The target is a CpcD-like domain-containing protein from the Nostocales cyanobacteria, and the sequence used here may be just one domain of it. The site spans a helix rich in aromatic side chains, the exposed edge of a strand and some nearby loops.

Target sequence: MTYLQALAEFFAWTFPWWGVCHLSFEPSSRTIYIHCQTPGRREAILKNATAIANLDIGVDRFIIIQPGYSDITIPHISRNTSF

The starting design is a 93-residue minibinder: SIEEAEMRPAKGGLPPEVIRFLREHSKNNPAARLLYQQVQRIERKEELSEEKKRKIRIYAREFYLLLLAKPNLSDEEYEENEESILERIEEIQ

Predicted structure:
């Protein structure tokens, strides 16, 4: 199972209310893109922003993309570097 | 090229691959060992709250992802992420 497939399964299990989203990964910037096609999914993901930011999975940031809306960046925030 | 994946409905339990990966790493990795012991509590059907079971399963999947990412991390980056997960595992009573 690839990393991104494992991540997609993790998100589907942990946040089933997100519905169907597509993930892509940019290795050079360690960025996961979460592509939302359905209205309301962007806001559903945002409700979990802290949980996403705290994931310790080797990713530096997540970017929520929905056509017609501004991108949202959720940077990784480790609990060891708590704010 | 950029890899893509689609989120699909997931089953509620831990995938056998995740459990096997934790077992194998528990031989040489203290974090994997602690987490595997917590997973075994679920497998033995110990009396655990649904909240604790959910946390154990989340952390197991998260650590699996970190181990898959390890070849692409420096030792320092890996250790920082591992320590953060360990602190959360230790908070499970």
């Amino acid at each position: 199972m690839t990393y991104l497939q494992a991540l997609a399964e993790f998100f589907a299990w942990t946040f089933p209310w997100w519905g169907v989203c597509h993930l892509s990964f940019e290795p050079s910037s360690r960025t996961i893109y979460i592509h939302c096609q359905t209205p309301g999914r962007r806001e559903a993901i945002l409700k979990n922003a802290t949980a996403i930011a705290n994931l310790d999975i080797g990713v530096d940031r997540f970017i929520i993309i929905q056509p017609g809306y501004s991108d949202i960046t959720i940077p990784h925030i480790s609990r060891n570097t708590s704010f | 090229s950029i890899e893509e994946a689609e989120m699909r409905p997931a089953k509620g339990g831990l995938p056998p691959e995740v459990i096997r990966f934790l077992r194998e790493h528990s031989k040489n990795n203290p974090a994997a060992r602690l987490l595997y012991q917590q997973v075994q509590r679920i497998e033995r059907k110990e009396e655990l709250s649904e909240e604790k079971k959910r946390k154990i399963r989340i952390y197991a999947r998260e650590f699996y992802l970190l181990l898959l990412a390890k070849p692409n991390l420096s030792d320092e980056e890996y250790e920082e992420n591992e320590e953060s997960i360990l602190e959360r595992i230790e908070e499970i009573q």

Every structure and outcome here is a computational prediction, and none comes from an assay. At the start, a short binder strand pairs with the target's C21 to F25 stretch. The binder's third helix lies against target Y3, F10 and W13, and its fourth passes target D56 and R79. Swaps are always in the binder, and each design is compared with the current lead.

I2Y+I58N+L65W+N72E vs. the starting design: predicted to be far weaker. No reliable pose emerges. Binder L65 normally nestles among target Y3, A6, L7, F10 and I57, where tryptophan may be too big. I58N also puts a polar group where isoleucine meets target F10 and W13, so the blame can't be pinned on one swap.

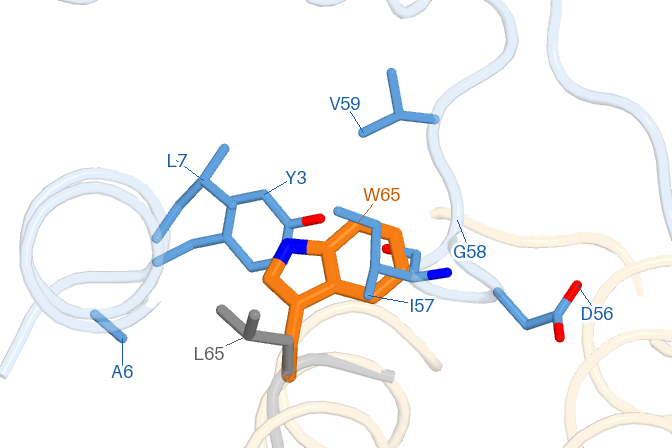
L65W, laid onto the earlier pose, near target Y3, A6, L7 and I57, with the old side chain gray, the new one orange and target residues blue. Only one of the repeated predictions is pictured each time, with dashes for its possible hydrogen bonds; the text goes by what most predictions agree on, which may be fewer bonds.

With E3V+E4F+L65Y, the binder is predicted to hold the target much less firmly. Again the model can't place it with confidence. Valine lacks the group that lets binder E3 hydrogen-bond to target T2, while E4 hardly reaches the target to begin with. Tyrosine brings a ring and a hydroxyl into the greasy pocket around binder position 65, plausibly crowding it.

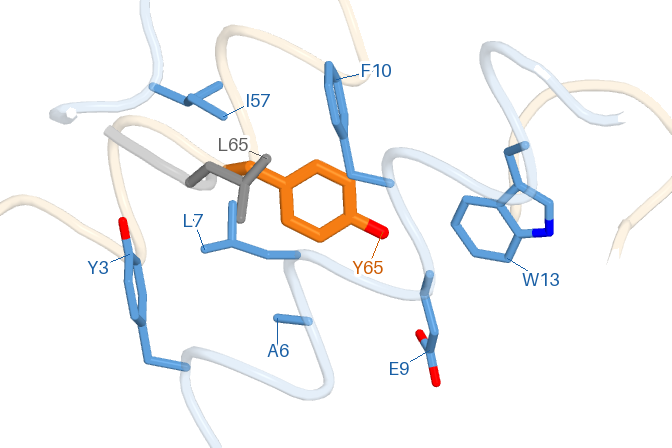
L65Y among target Y3, A6, L7, F10 and I57.

Following A5Y+E6F+S84D+E91D, the modelled complex is far less stable. There is no trustworthy pose to inspect. Binder A5 and E6 belong to the pairing strand, which may not accommodate two new rings. S84D also replaces a hydrogen bond to target D56 with a likely charge repulsion.

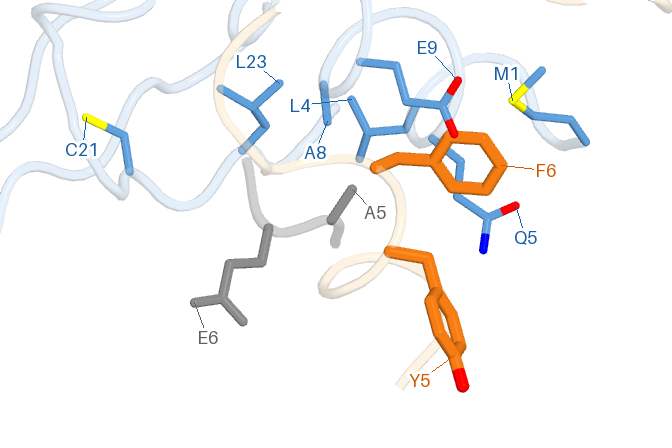
A5Y and E6F, laid onto the earlier pose, near target L4, Q5, C21 and L23.

Here's what E3D+R54K+L68Y does to this binder: it sharply lowers predicted affinity. The shorter aspartate loses binder E3's hydrogen bonds to target T2 and the F25 backbone. Lysine at 54 gives up arginine's bond to the target's T14 backbone. Binder Y68 gains a backbone bond to target Y3, apparently too little compensation.

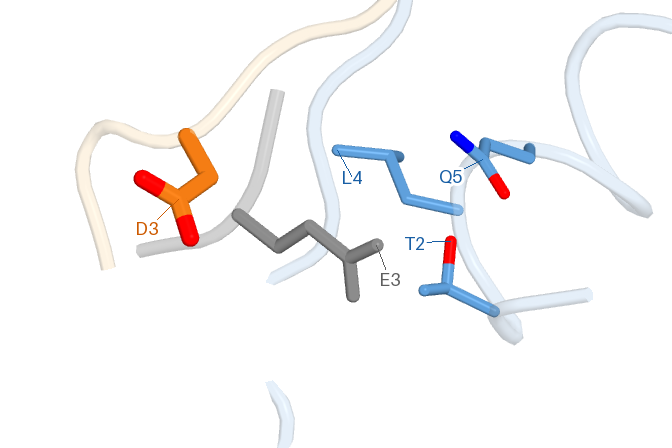
E3D beside target T2, L4 and Q5.

L68F+I85V+E91D vs. the current lead: far weaker in the prediction. Binder F68 keeps target Y3 and adds T2, but the other swaps shorten side chains. V85 now only grazes target D56, and D91 loses the salt bridge to target R79. Lost reach may contribute, though these small changes don't clearly explain so large a drop.

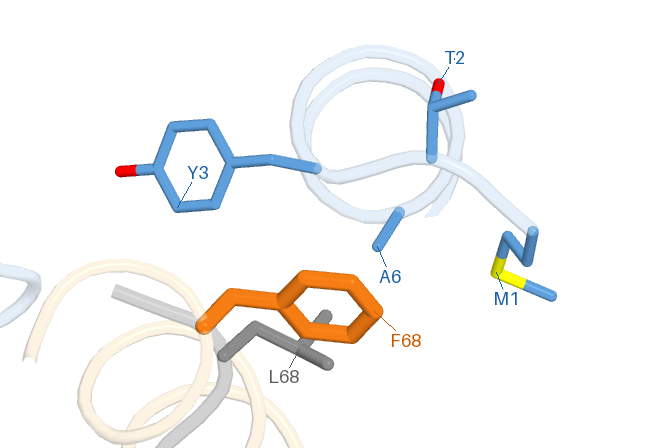
L68F beside target M1, T2, Y3 and A6.

With M7E+I58V+R61I, the binder is expected to grip the target much less firmly. Binder M7 normally tucks among target A8, F11, A12, W18 and C21, a hydrophobic spot ill suited to a charge, and glutamate finds no lasting contact. Binder positions 58 and 61 leave target F10 and W13 for the area around I77, suggesting that the whole binder has shifted.

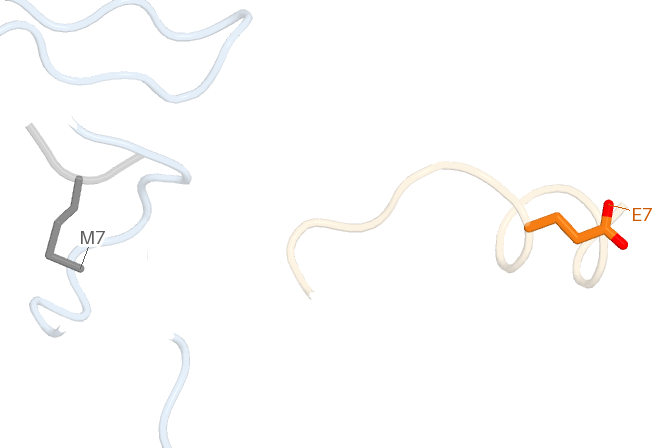
M7E, with the old binder laid onto the new pose and no target residue close enough to draw.

Following R57E+S84K+R88K, the complex is predicted to be more stable. Binder E57 rests on target W13, as arginine did. K84 trades serine's hydrogen bond to target D56 for packing on D56 and S78 and a bond to T81. K88 keeps the D56 salt bridge, adds a bond to the target's N54 backbone and eases the like-charge encounter with target R79. Lysines seem to suit this acidic spot, though no swap is tested alone. All three carry forward in the new lead.

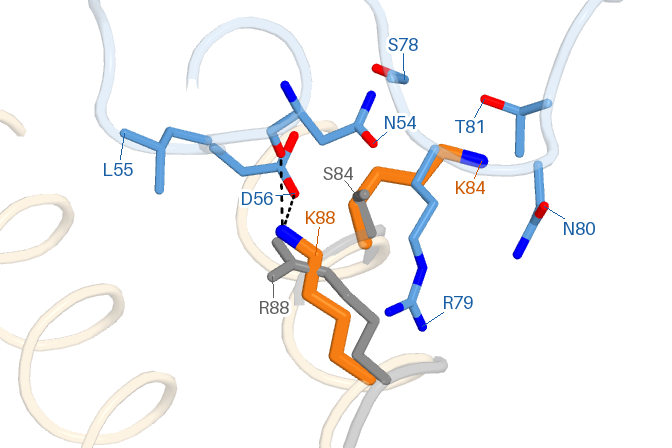
S84K and R88K near target N54, D56, S78, R79 and T81.

Here's what E3R+E17G+E77K does: it leaves predicted affinity about unchanged. Binder R3 loses the bond to target T2 but keeps the F25 backbone pairing and leans on P27. G17 lets go of target M1, and K77 switches salt-bridge partners from target R30 to D60. Gains and losses may cancel, and the current lead stays.

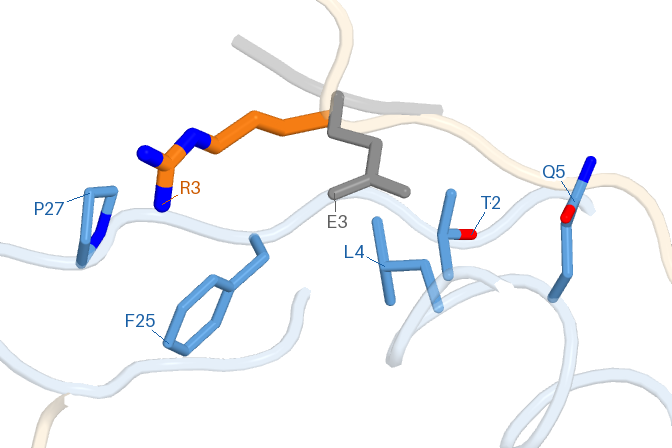
E3R near target T2, L4, F25 and P27.

R61E+E62D+E87Y vs. the current lead: predicted to be much weaker. No dependable pose is found. Binder R61 lies across target F10 and W13, and glutamate offers less surface while bringing negative charge near target E9. Aspartate at 62 may be too short to keep glutamate's bond to the target's D56 backbone. Binder E87 was only marginally involved.

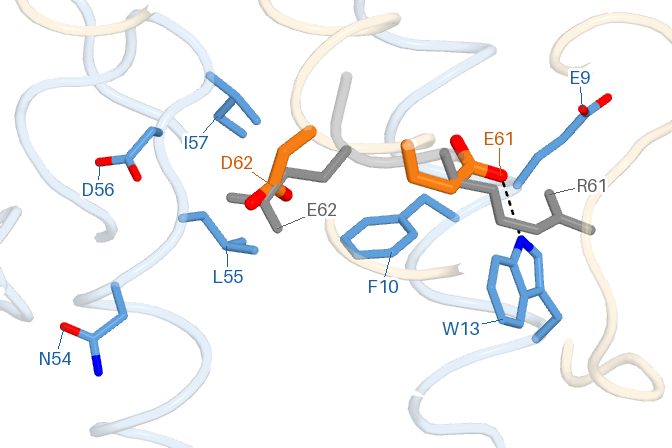
R61E and E62D near target E9, F10, W13 and D56.

With R54Q+E62S+L65M, the modelled binder holds the target less firmly. Methionine at 65 keeps all of leucine's partners. Binder Q54 and S62, however, lose their hydrogen bonds to the target backbone at T14 and D56, respectively, which seems the likelier cause.

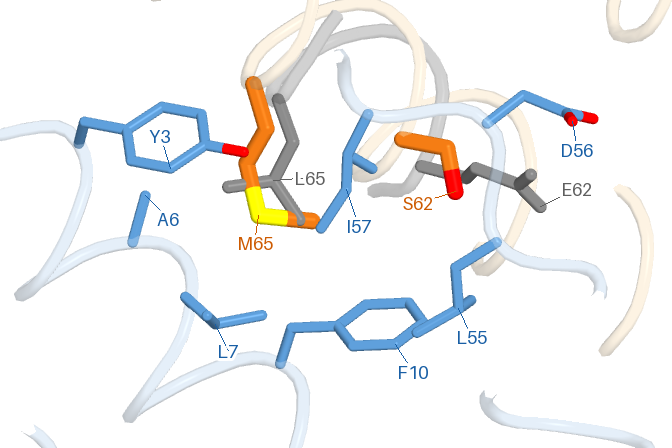
L65M and E62S near target Y3, F10, L55, D56 and I57.

Following A10L+E57D+I58Y+R61I, the computed complex is much less stable. Binder L10 loses target A12, Y58 loses T14, and I61 loses W13 while keeping F10. D57 stays on target W13. The binder seems to cover this helix less well, with the short, branched isoleucine unable to span both aromatic rings.

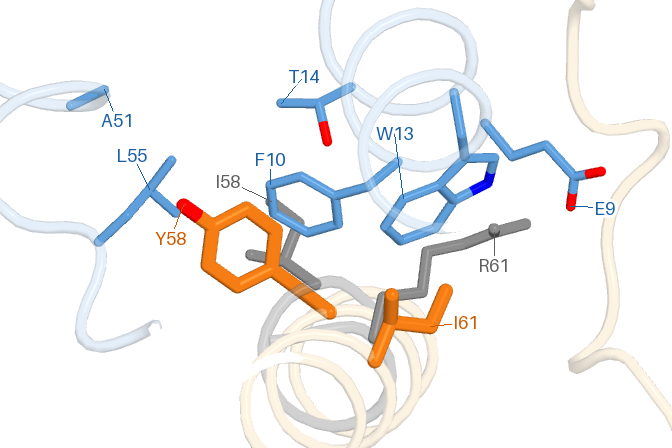
I58Y and R61I near target F10, W13 and T14.

Here's what E3W+E17L+L65F+L73Y does: it greatly lowers predicted affinity. The binder has no convincing placement. The swaps alter its contacts with target T2, M1 and G58 as well as the pocket around binder L65. Phenylalanine has no hydroxyl, so if position 65 is responsible, ring shape is probably the trouble.

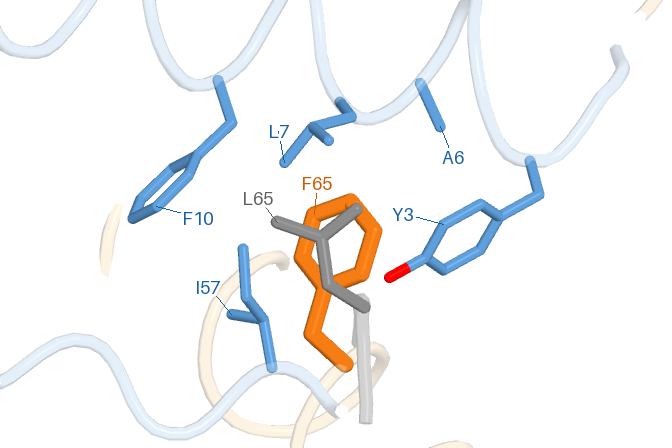
L65F among target Y3, A6, L7, F10 and I57.

R54F+E62Y+E87Y+E91K vs. the current lead: far weaker, as modelled. Binder Y62 keeps the bond to the target's D56 backbone and adds packing on F10, I57 and T81. But F54 trades the bond to the target's T14 backbone for contact with W13, and K91 loses the salt bridge to target R79. Binder E77 also parts from target R30. Extra packing apparently doesn't make up for these polar losses.

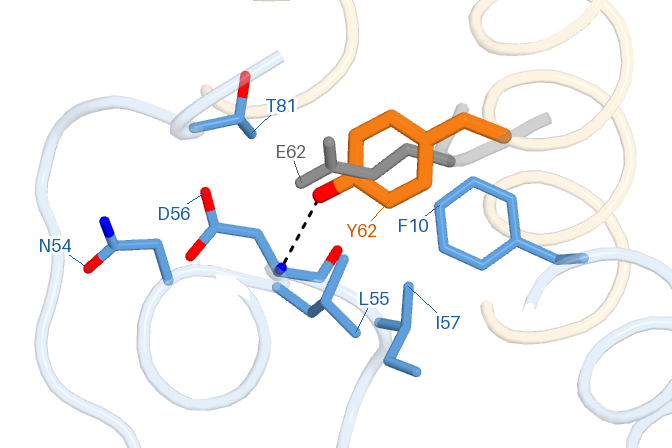
E62Y near target F10, L55, D56, I57 and T81.

With E3F+R8P+R61W+N72Y, the binder is predicted to hold the target more firmly. Binder F3 keeps its backbone pairing, and both it and Y72 settle against target F25 and P27. P8 meets target A8, E9 and A12, where arginine barely made contact. W61 keeps target F10 and W13 and extends to A6 and E9. Covering this largely nonpolar surface plausibly outweighs the lost bonds to target T2 and R30. The swaps share the credit, and all four enter the current lead.

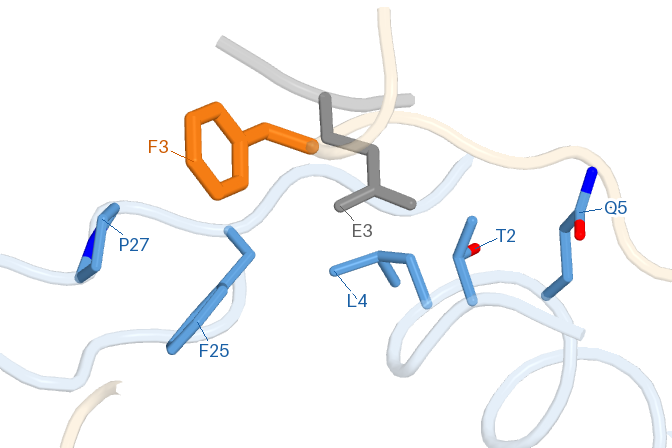
E3F near target T2, L4, F25 and P27.

Following P8A+E17F+R54K+L65H, the predicted complex is far less stable. Its pose is too uncertain to read. Alanine offers less surface to the target helix than binder P8, and lysine may again miss the target's T14 backbone. Histidine puts a polar ring in the hydrophobic pocket at binder position 65. Any of these could contribute.

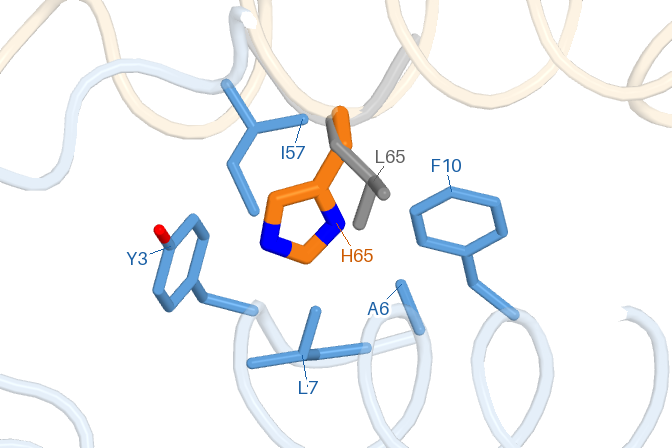
L65H among target Y3, A6, L7, F10 and I57.

Here's what L65I+N81K+E91K does: it keeps predicted affinity roughly unchanged. Isoleucine at 65 touches the same target residues as leucine. Binder K81 exchanges a bond to the target's G58 backbone for one to H76. Position 91 has no steady partner before or after, so its earlier salt bridge looks dispensable. The current lead stays.

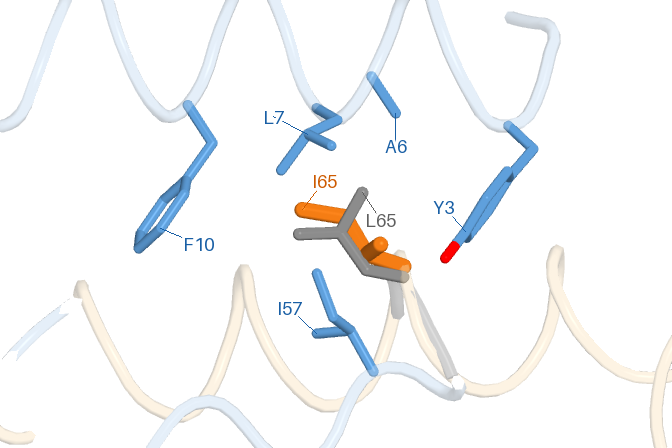
L65I among target Y3, A6, L7, F10 and I57.

The best design overall combines R57E+S84K+R88K with E3F+R8P+R61W+N72Y. It is predicted to bind far better than the start, with a confidently modelled interface.

Final sequence: SIFEAEMPPAKGGLPPEVIRFLREHSKNNPAARLLYQQVQRIERKEELSEEKKRKIEIYAWEFYLLLLAKPYLSDEEYEENEEKILEKIEEIQ

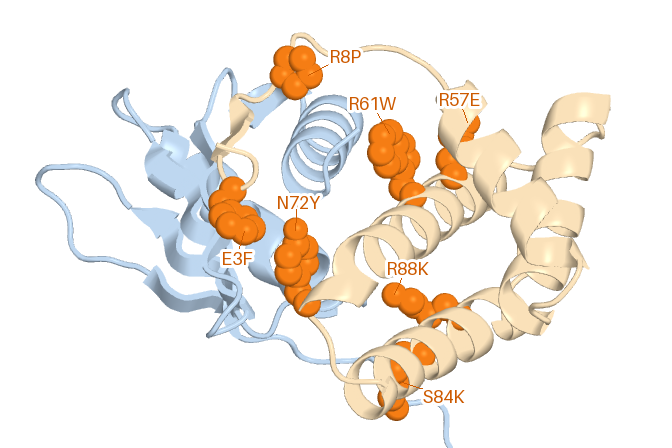
The final complex, with the target pale blue, the binder pale orange and side chains that differ from the start as orange spheres.

Since swaps always come in groups, what this target wants is an inference. The predictions favor a binder strand paired with target C21, L23 and F25, with hydrophobic M7 anchored beside target F11 and W18. Binder position 65 seems to need a medium-sized aliphatic side chain such as leucine or isoleucine, and every design with an aromatic ring there loses its pose. Rings appear in favored designs at binder position 61, where tryptophan joins I58 over target F10 and W13, and at 3 and 72, against target F25 and P27. Proline at binder position 8 adds packing on the target helix.

On the polar side, the predictions favor lysines at binder positions 84 and 88 around target D56, and keeping R54 and E62, which reach the target backbone. They argue against a charge at binder position 7, an acid at 84, and shorter side chains at 54, 61 and 62.